Biochemist: The target is a YbjN domain-containing protein from Cyanophyceae, possibly a single domain of it, and the binder is a 90-residue minibinder.

Target sequence: MTLDPIAPTLAPDSEASLELGLNPIEIIEAVISGLDQSGNPLVNHSDDSSIWKFTYGSATVFVQLTGIGADSTITTWSPVLNLPVANPPGLYEKLLELNWLTTLEARFAIFEHQVMILTSRTLAEIGPGEIARGITIVANLADDYDDALQAEFPAA

Starting binder: QFKGLKEIVKGKDVKKFIELLQKGRRSENPEKYYKDLIKALIKLIDEVGDKDIELRKRLKSALEIVVVIYEFSVLPKNNRGSYASLLLNR

Modelled complex:
Amino acid sequence: MTLDPIAPTLAPDSEASLELGLNPIEIIEAVISGLDQSGNPLVNHSDDSSIWKFTYGSATVFVQLTGIGADSTITTWSPVLNLPVANPPGLYEKLLELNWLTTLEARFAIFEHQVMILTSRTLAEIGPGEIARGITIVANLADDYDDALQAEFPAA
Amino acid sequence: QFKGLKEIVKGKDVKKFIELLQKGRRSENPEKYYKDLIKALIKLIDEVGDKDIELRKRLKSALEIVVVIYEFSVLPKNNRGSYASLLLNR
């Protein structure tokens, strides 16, 4: 997978654009532009998906848009902790508590030997603010918790 | 400081809007920059009214995006929420 600097992209799906004003790619790229702290956020476009990568504080954050039209799905995630850790049951309990107390529409989860913070939504029923909020909340949570979780749950 | 904002949001090339947001993030006072950008977008939405429905939708999308960035990222953590609520109630 090759990641390139963000460049403007025309969105072909007019139905999603009519409700949003800006098309989904424009929205995602505008949000990333306001959040990114690296100075060089990256993107890869393929036939039916796009993936962006940016930096927010200590966190690396990914955004993926898959599908076309109203059935498109936006997923934002950031890895926060590598597994295994010395105290797995303690970690799992902590993550479940945080999911109730702190994460709002996002959630901690495990994938490919990492703890992630993520959100995933279809675009059919959400607006530009909800897209922006999903990306921003994941970025904030990753930045807020990556160091703390790594310190509390050292590697095995 | 937001001369040409209408043309920036109206265009199909979002590159200038991206640059404007990046400039704001790196400005000497990002909090003031984004607050002023929100005010400029609200004023433009009022000026356009129903004269250009597509531009009005694009301006509203831009405003929603900028408000989220301001409220959840640009404001200091202890101030988040309050300023955006005041601005959005207009």
């Amino acid at each position: 997978m090759t990641l390139d600097p963000i460049a403007p992209t025309l969105a072909p799906d007019s139905e999603a654009s009519l409700e949003l004003g800006l098309n989904p790619i424009e929205i995602i790229e505008a949000v990333i532009s306001g959040l990114d702290q690296s100075g060089n956020p990256l993107v890869n476009h393929s036939d039916d998906s796009s993936i962006w990568k940016f930096t927010y504080g200590s966190a690396t954050v990914f955004v993926q848009l898959t599908g076309i039209g109203a059935d498109s799905t936006i997923t934002t995630w950031s890895p926060v902790l590598n597994l295994p850790v010395a105290n797995p049951p303690g970690l799992y309990e902590k993550l479940l508590e945080l999911n109730w107390l702190t994460t709002l529409e996002a959630r901690f989860a495990i994938f490919e030997h990492q703890v992630m913070i993520l959100t995933s939504r279809t675009l059919a029923e959400i607006g530009p603010g909800e897209i922006a909020r999903g990306i921003t909340i994941v970025a904030n949570l990753a930045d807020d918790y990556d160091d703390a979780l790594q310190a509390e749950f050292p590697a095995a | 400081q937001f001369k040409g904002l209408k043309e920036i949001v109206k265009g199909k090339d979002v590159k200038k809007f991206i640059e404007l947001l990046q400039k704001g993030r790196r400005s000497e006072n990002p909090e003031k920059y984004y607050k002023d950008l929100i005010k400029a977008l609200i004023k433009l939405i009022d000026e356009v009214g129903d004269k250009d429905i597509e531009l009005r939708k694009r301006l509203k999308s831009a405003l929603e995006i900028v408000v989220v960035i301001y409220e959840f990222s640009v404001l200091p953590k202890n101030n988040r929420g309050s300023y955006a609520s005041l601005l959005l109630n207009r």

What does the site look like?

Structural biologist: It is mostly helical, formed by target residues Ile25 to Leu35 and Pro128 to Asp144, with nearby loops and the strand residue Tyr56. The binder faces it with its second and fourth helices. Every structure and outcome discussed here is computed rather than measured.

Biochemist: With the starting binder as the baseline, what does isoleucine 65 to leucine do?

Structural biologist: Ile65, in the binder's fourth helix, rests against target Ile27, Ala30 and Val31. The variant is predicted to bind far worse. It cannot be placed reliably, so its contacts are unknown. Perhaps this hydrophobic patch needs isoleucine's particular branching.

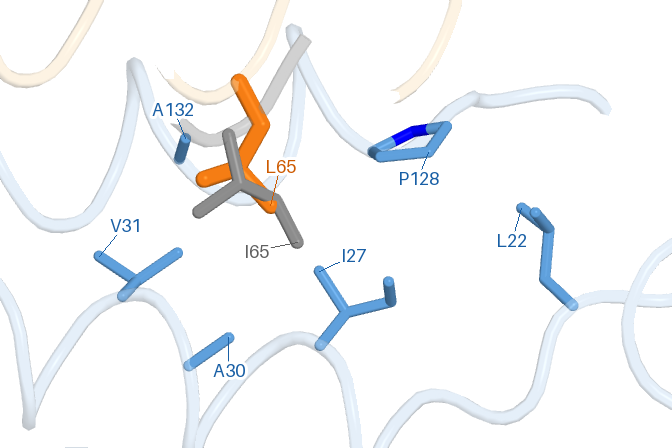
Isoleucine 65 to leucine near target Ile27, Ala30 and Val31, with the old side chain gray, the new one orange and target residues blue. Here and below, any dashes link polar atoms that lie close in one sampled model; the text follows the consensus of the predictions, so the two can differ.

Biochemist: What about lysine 12 to tyrosine?

Structural biologist: This binder loop residue grazes target Leu10 and Glu26. The mutation is predicted to weaken binding. Tyrosine only brushes Glu26, and a positive charge may suit that acidic neighbor better.

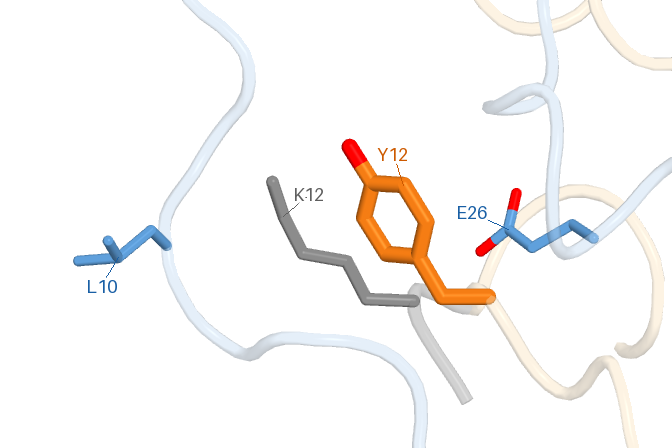
Lysine 12 to tyrosine, with target Leu10 and Glu26.

Biochemist: And arginine 58 to lysine?

Structural biologist: From the fourth helix, binder Arg58 lies against target Gly21 and Leu22 and forms a salt bridge with Glu26. Lysine is predicted to impair binding. It retains only the Gly21 contact, and binder Ser61, Glu64 and Ile65 lose some packing. Charge alone apparently cannot replace arginine's reach and broad tip.

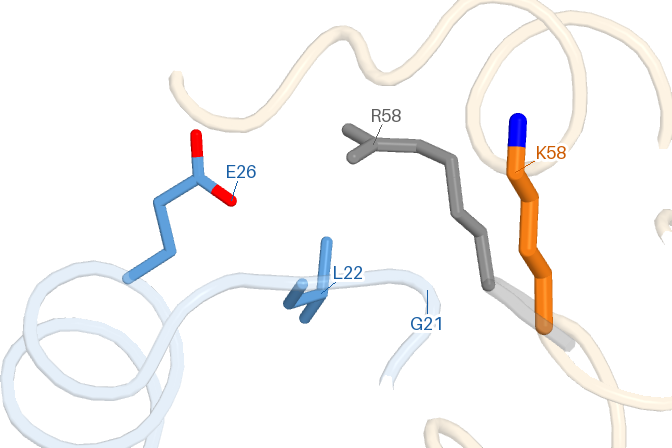
Arginine 58 to lysine, with target Gly21, Leu22 and Glu26.

Biochemist: How does alanine 62 to leucine fare, in the same helix?

Structural biologist: The alanine hardly reaches target Leu22. This variant is predicted to bind better and becomes the baseline. Leucine packs against Leu22, probably burying more hydrophobic surface, although binder Phe17 loses contact with target Ala30.

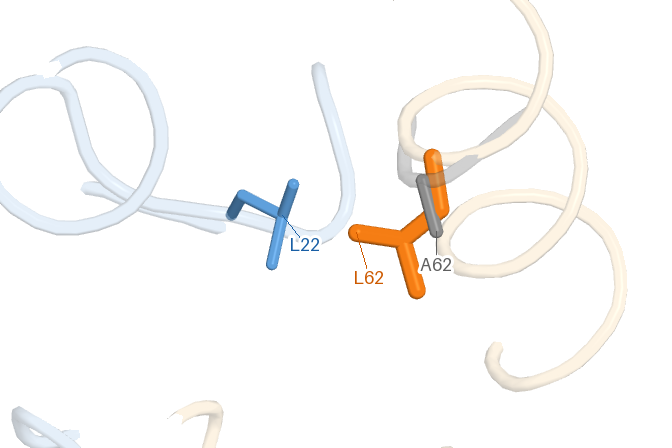
Alanine 62 to leucine, beside target Leu22.

Biochemist: What if we take leucine 62 to phenylalanine?

Structural biologist: Compared with leucine resting on target Leu22, phenylalanine is predicted to weaken binding, so leucine stays. The ring meets the same residue, and the contacts do not explain the difference.

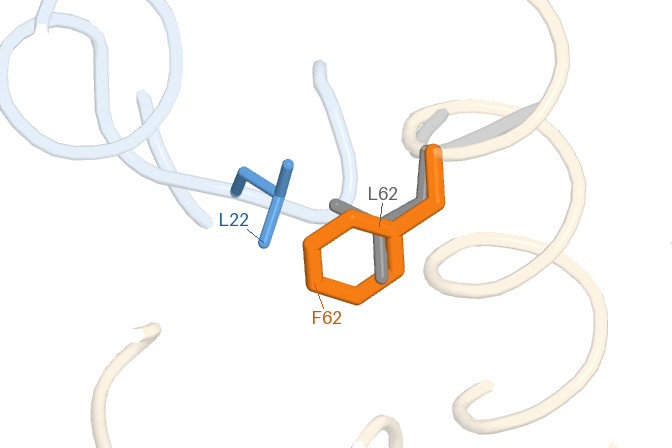
Leucine 62 to phenylalanine, beside target Leu22.

Biochemist: What happens with serine 73 to histidine?

Structural biologist: Binder Ser73, late in the fourth helix, touches target Tyr56 and hydrogen bonds to it. The mutation is predicted to impair binding severely. Histidine contacts target Leu35 and Tyr56 and bonds to the Gly34 backbone, while binder Arg25 loses its own bond there. The ring may be displacing that arginine.

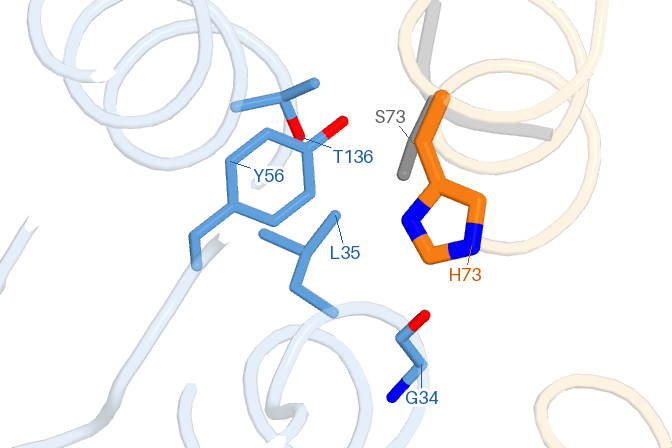
Serine 73 to histidine, with target Gly34, Leu35 and Tyr56.

Biochemist: And glutamate 64 to lysine?

Structural biologist: This fourth-helix glutamate lies on target Pro128 and hydrogen bonds to the Gly129 backbone, close to the similarly charged Glu130. The variant is predicted to bind worse. Lysine merely skims Gly129. It cannot accept a backbone hydrogen bond, which likely matters more than relieving the repulsion.

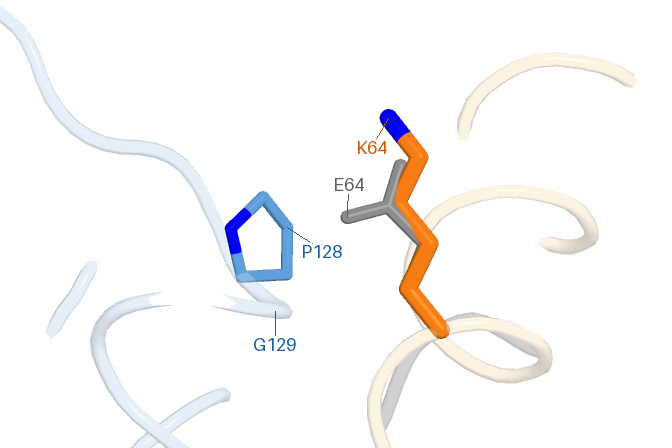
Glutamate 64 to lysine, with target Pro128 and Gly129.

Biochemist: In the binder's second helix, what does arginine 25 to glutamine do?

Structural biologist: The arginine hydrogen bonds to the backbone of target Gly34. Glutamine is predicted to weaken binding greatly. It touches Gly34 without that bond, the binder shifts, and binder Ile18 and Ile65 lose contact with target Glu29 and Ala30, respectively. The bond may help hold the binder in position.

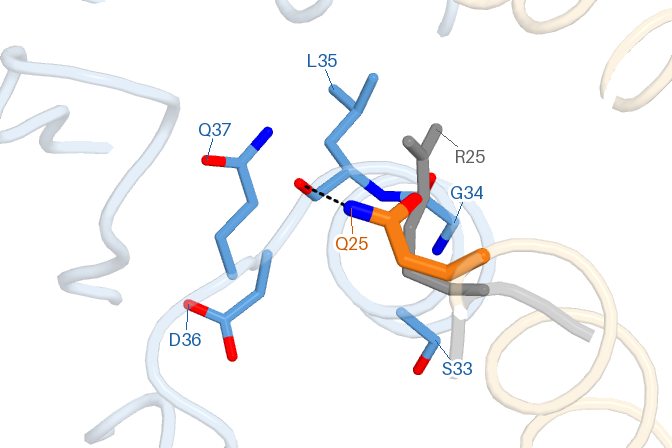
Arginine 25 to glutamine, with target Ser33 through Gln37.

Biochemist: How about serine 73 to arginine?

Structural biologist: The baseline still has serine bonded to target Tyr56. The variant is predicted to bind much worse. Arginine finds no stable partner, and hydrogen bonds vanish between binder Arg25 and target Gly34, and between binder Phe72 and target Asn140. As with histidine, there seems to be too little room.

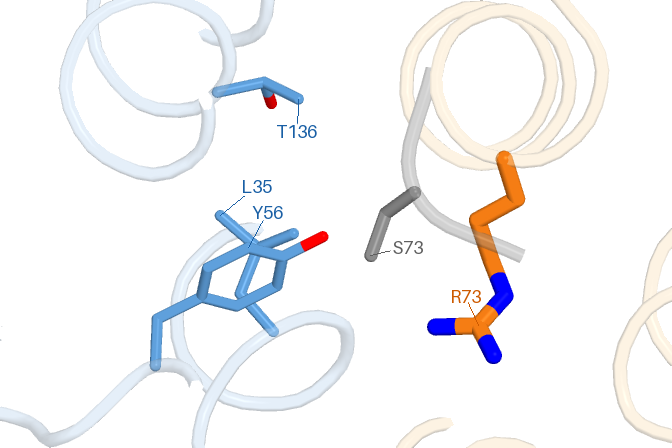
Serine 73 to arginine, with target Leu35, Tyr56 and Thr136.

Biochemist: And arginine 25 to valine?

Structural biologist: This again replaces the side chain bonded to target Gly34, and it is predicted to impair binding sharply. Valine contacts Gly34, but its side chain cannot hydrogen bond, and binder Ile18 comes off target Glu29. Both substitutions suggest that touching Gly34 is not enough.

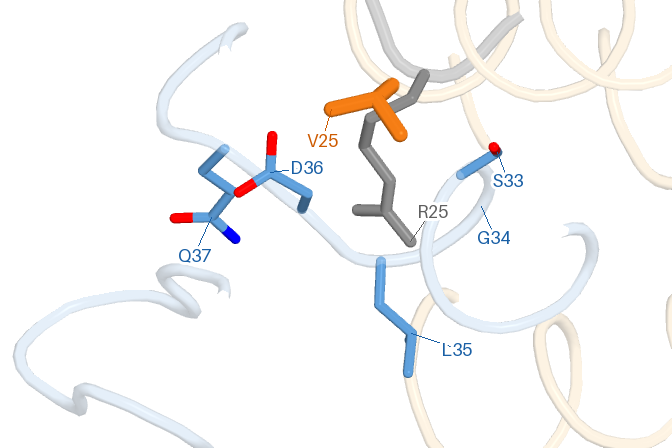
Arginine 25 to valine, with target Ser33 through Gln37.

Biochemist: What does lysine 77 to asparagine do?

Structural biologist: Lys77, in a binder loop, forms a salt bridge with target Asp144. The variant is predicted to bind worse. Asparagine makes no lasting target contact, though the missing bridge alone may not explain the result.

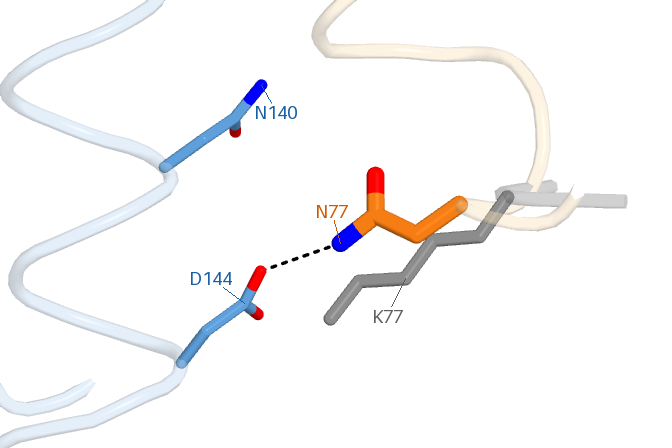
Lysine 77 to asparagine, with target Asn140 and Asp144.

Biochemist: What about arginine 58 to alanine?

Structural biologist: In the current baseline, the arginine lies against target Gly21 and hydrogen bonds to its backbone. Alanine is predicted to weaken binding greatly. It only grazes target Gly21 and Leu22. Together with the lysine variant, this suggests that both length and arginine's hydrogen-bonding tip matter.

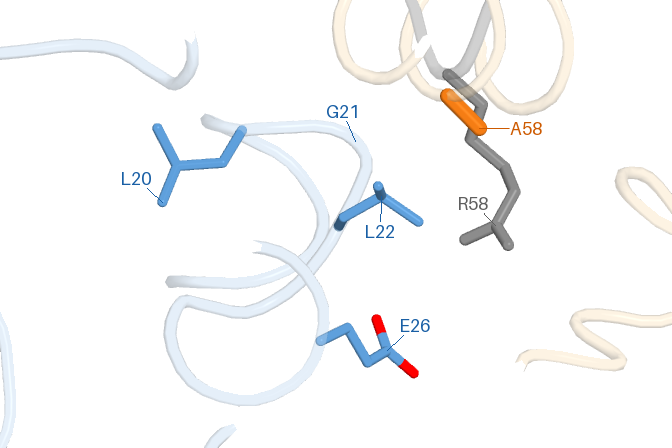
Arginine 58 to alanine, with target Gly21, Leu22 and Glu26.

Biochemist: And next door, lysine 57 to histidine?

Structural biologist: The lysine brushes the target stretch from Leu18 to Gly21. Histidine is predicted to improve binding and joins Leu62 in the baseline. It settles against target Leu20 and the binder shifts. Binder Phe17 and Arg58 now contact target Leu22, and binder Ser61 bonds to that residue's backbone. In exchange, binder Val14 and Ile18 lose packing, and Arg58 loses its bond to target Gly21. The compact ring may seat the binder better along this loop.

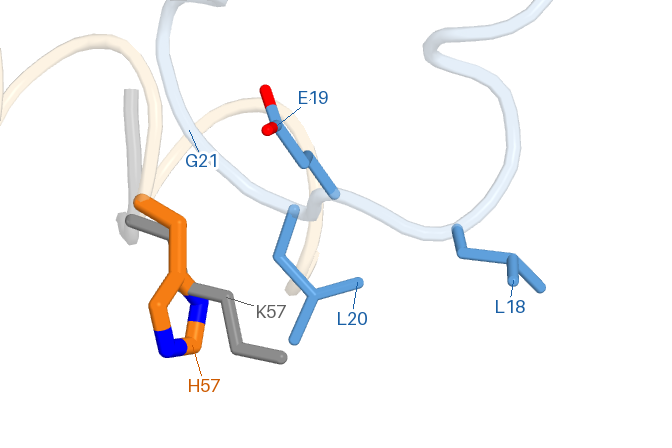
Lysine 57 to histidine, with target Leu18 through Gly21.

Biochemist: How does lysine 77 to glutamate fare?

Structural biologist: The lysine still pairs with target Asp144. Reversing its charge is predicted to leave binding about the same, and the baseline keeps lysine. Glutamate has no steady partner, so the bridge seems dispensable here. The contacts do not explain why asparagine fared worse on the earlier baseline.

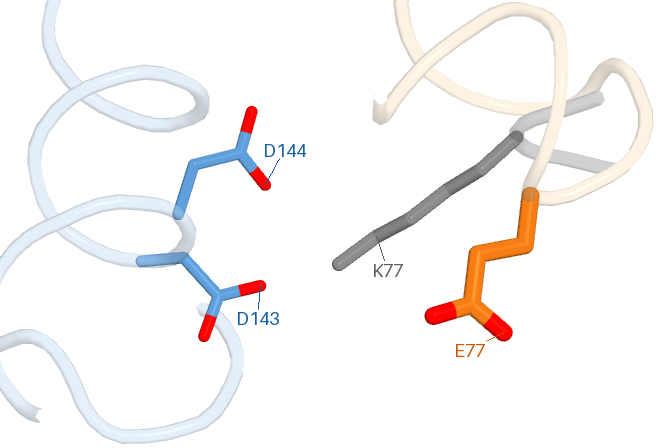
Lysine 77 to glutamate, with target Asp143 and Asp144.

Biochemist: What happens with valine 14 to tyrosine?

Structural biologist: Val14, in the binder's second helix, now only skims target Glu29. The mutation is predicted to strengthen binding and enters the baseline. Tyrosine lies against target Pro8, Ala11 and Pro12 and hydrogen bonds to Glu29. Binder Ile18 regains its Glu29 contact, while binder Phe72 leaves target Thr136. Aromatic rings pack well against prolines, which, with the new bond, probably explains the gain.

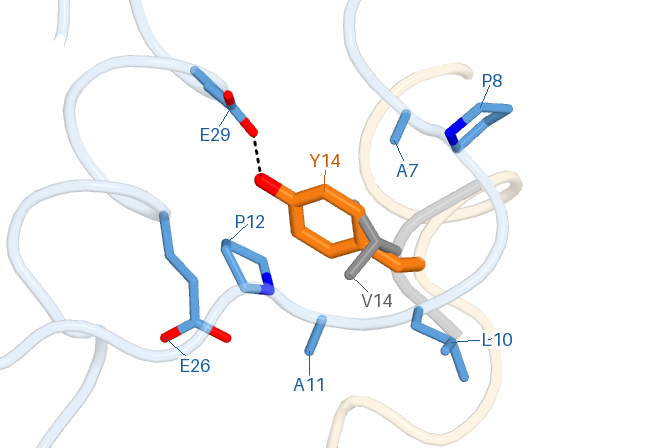
Valine 14 to tyrosine, with target Pro8, Ala11, Pro12 and Glu29.

Biochemist: And arginine 80 to tyrosine?

Structural biologist: This binder loop residue has only glancing contact with target Asn140. Predicted binding is essentially unchanged, so arginine stays. Tyrosine brushes target Leu101, Thr102 and Leu104, apparently trading one marginal interaction for another.

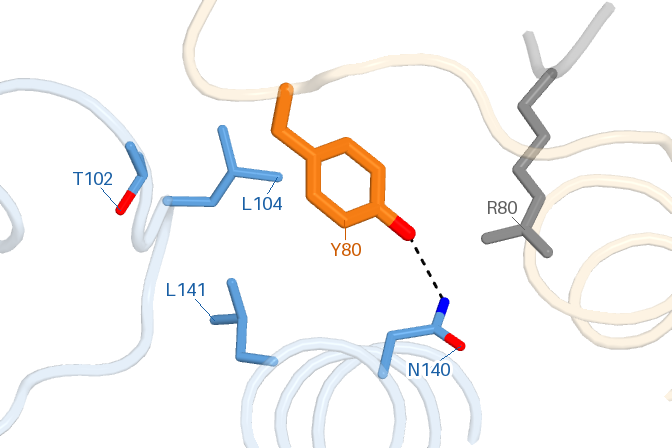
Arginine 80 to tyrosine, with the old binder overlaid on the new pose near target Thr102, Leu104 and Asn140.

Biochemist: What about serine 61 to asparagine?

Structural biologist: In the fourth helix, the serine touches target Leu22 and Pro128 and bonds to the Leu22 backbone. Asparagine is predicted to impair binding. It keeps those interactions and adds contact with target Gly21, so the contacts give no clear cause. The larger side chain may crowd the spot.

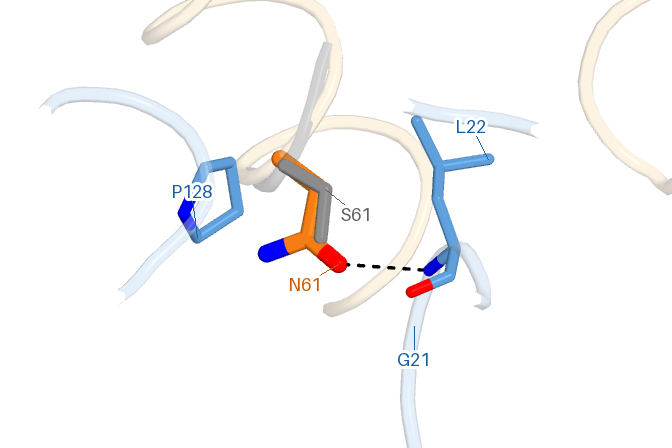
Serine 61 to asparagine, with target Gly21, Leu22 and Pro128.

Biochemist: And glycine 81 to serine?

Structural biologist: This binder loop glycine has no consistent target contact. The variant is predicted to bind about as well and is not carried forward. Serine also finds no partner, although binder Tyr83 gains contact with target Leu104. The position is probably too remote to matter much.

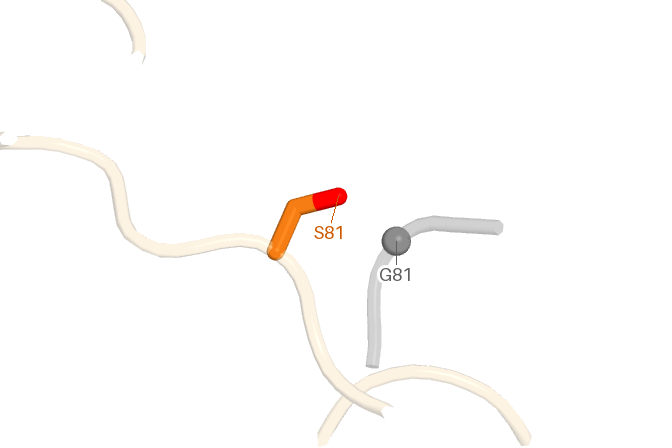
Glycine 81 to serine, with the old binder overlaid on the new pose and no target residue near enough to draw.

Biochemist: Which design comes out best overall?

Structural biologist: The one combining alanine 62 to leucine, lysine 57 to histidine and valine 14 to tyrosine. It is predicted to bind far better than the starting binder, with a confidently modelled interface.

Its sequence: QFKGLKEIVKGKDYKKFIELLQKGRRSENPEKYYKDLIKALIKLIDEVGDKDIELRHRLKSLLEIVVVIYEFSVLPKNNRGSYASLLLNR

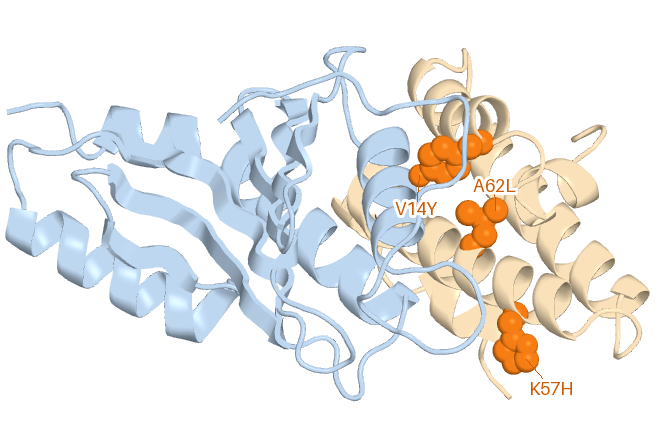
The final complex, with the target pale blue, the binder pale orange and side chains that differ from the start as orange spheres.

Biochemist: So what does this target want from a binder?

Structural biologist: The predictions favor a closely fitted hydrophobic center surrounded by hydrogen bonds, many to the target's backbone. On the binder, that means isoleucine at 65, long arginine donors at 25 and 58, a glutamate acceptor at 64, and small serines at 61 and 73. They also favor side chains that pack against the target's loops: tyrosine at 14 for target Pro8 and Pro12, histidine at 57 for target Leu20, and leucine at 62 near target Leu22.

They argue against bulk at binder position 73, shorter replacements for either arginine, and altered branching at 65. Smaller predicted penalties come with asparagine at 61 or 77, phenylalanine at 62, lysine at 64 and tyrosine at 12, while the mutations at loop positions 80 and 81 make little difference. Overall, the predictions favor shape and hydrogen-bond geometry over simple charge matching.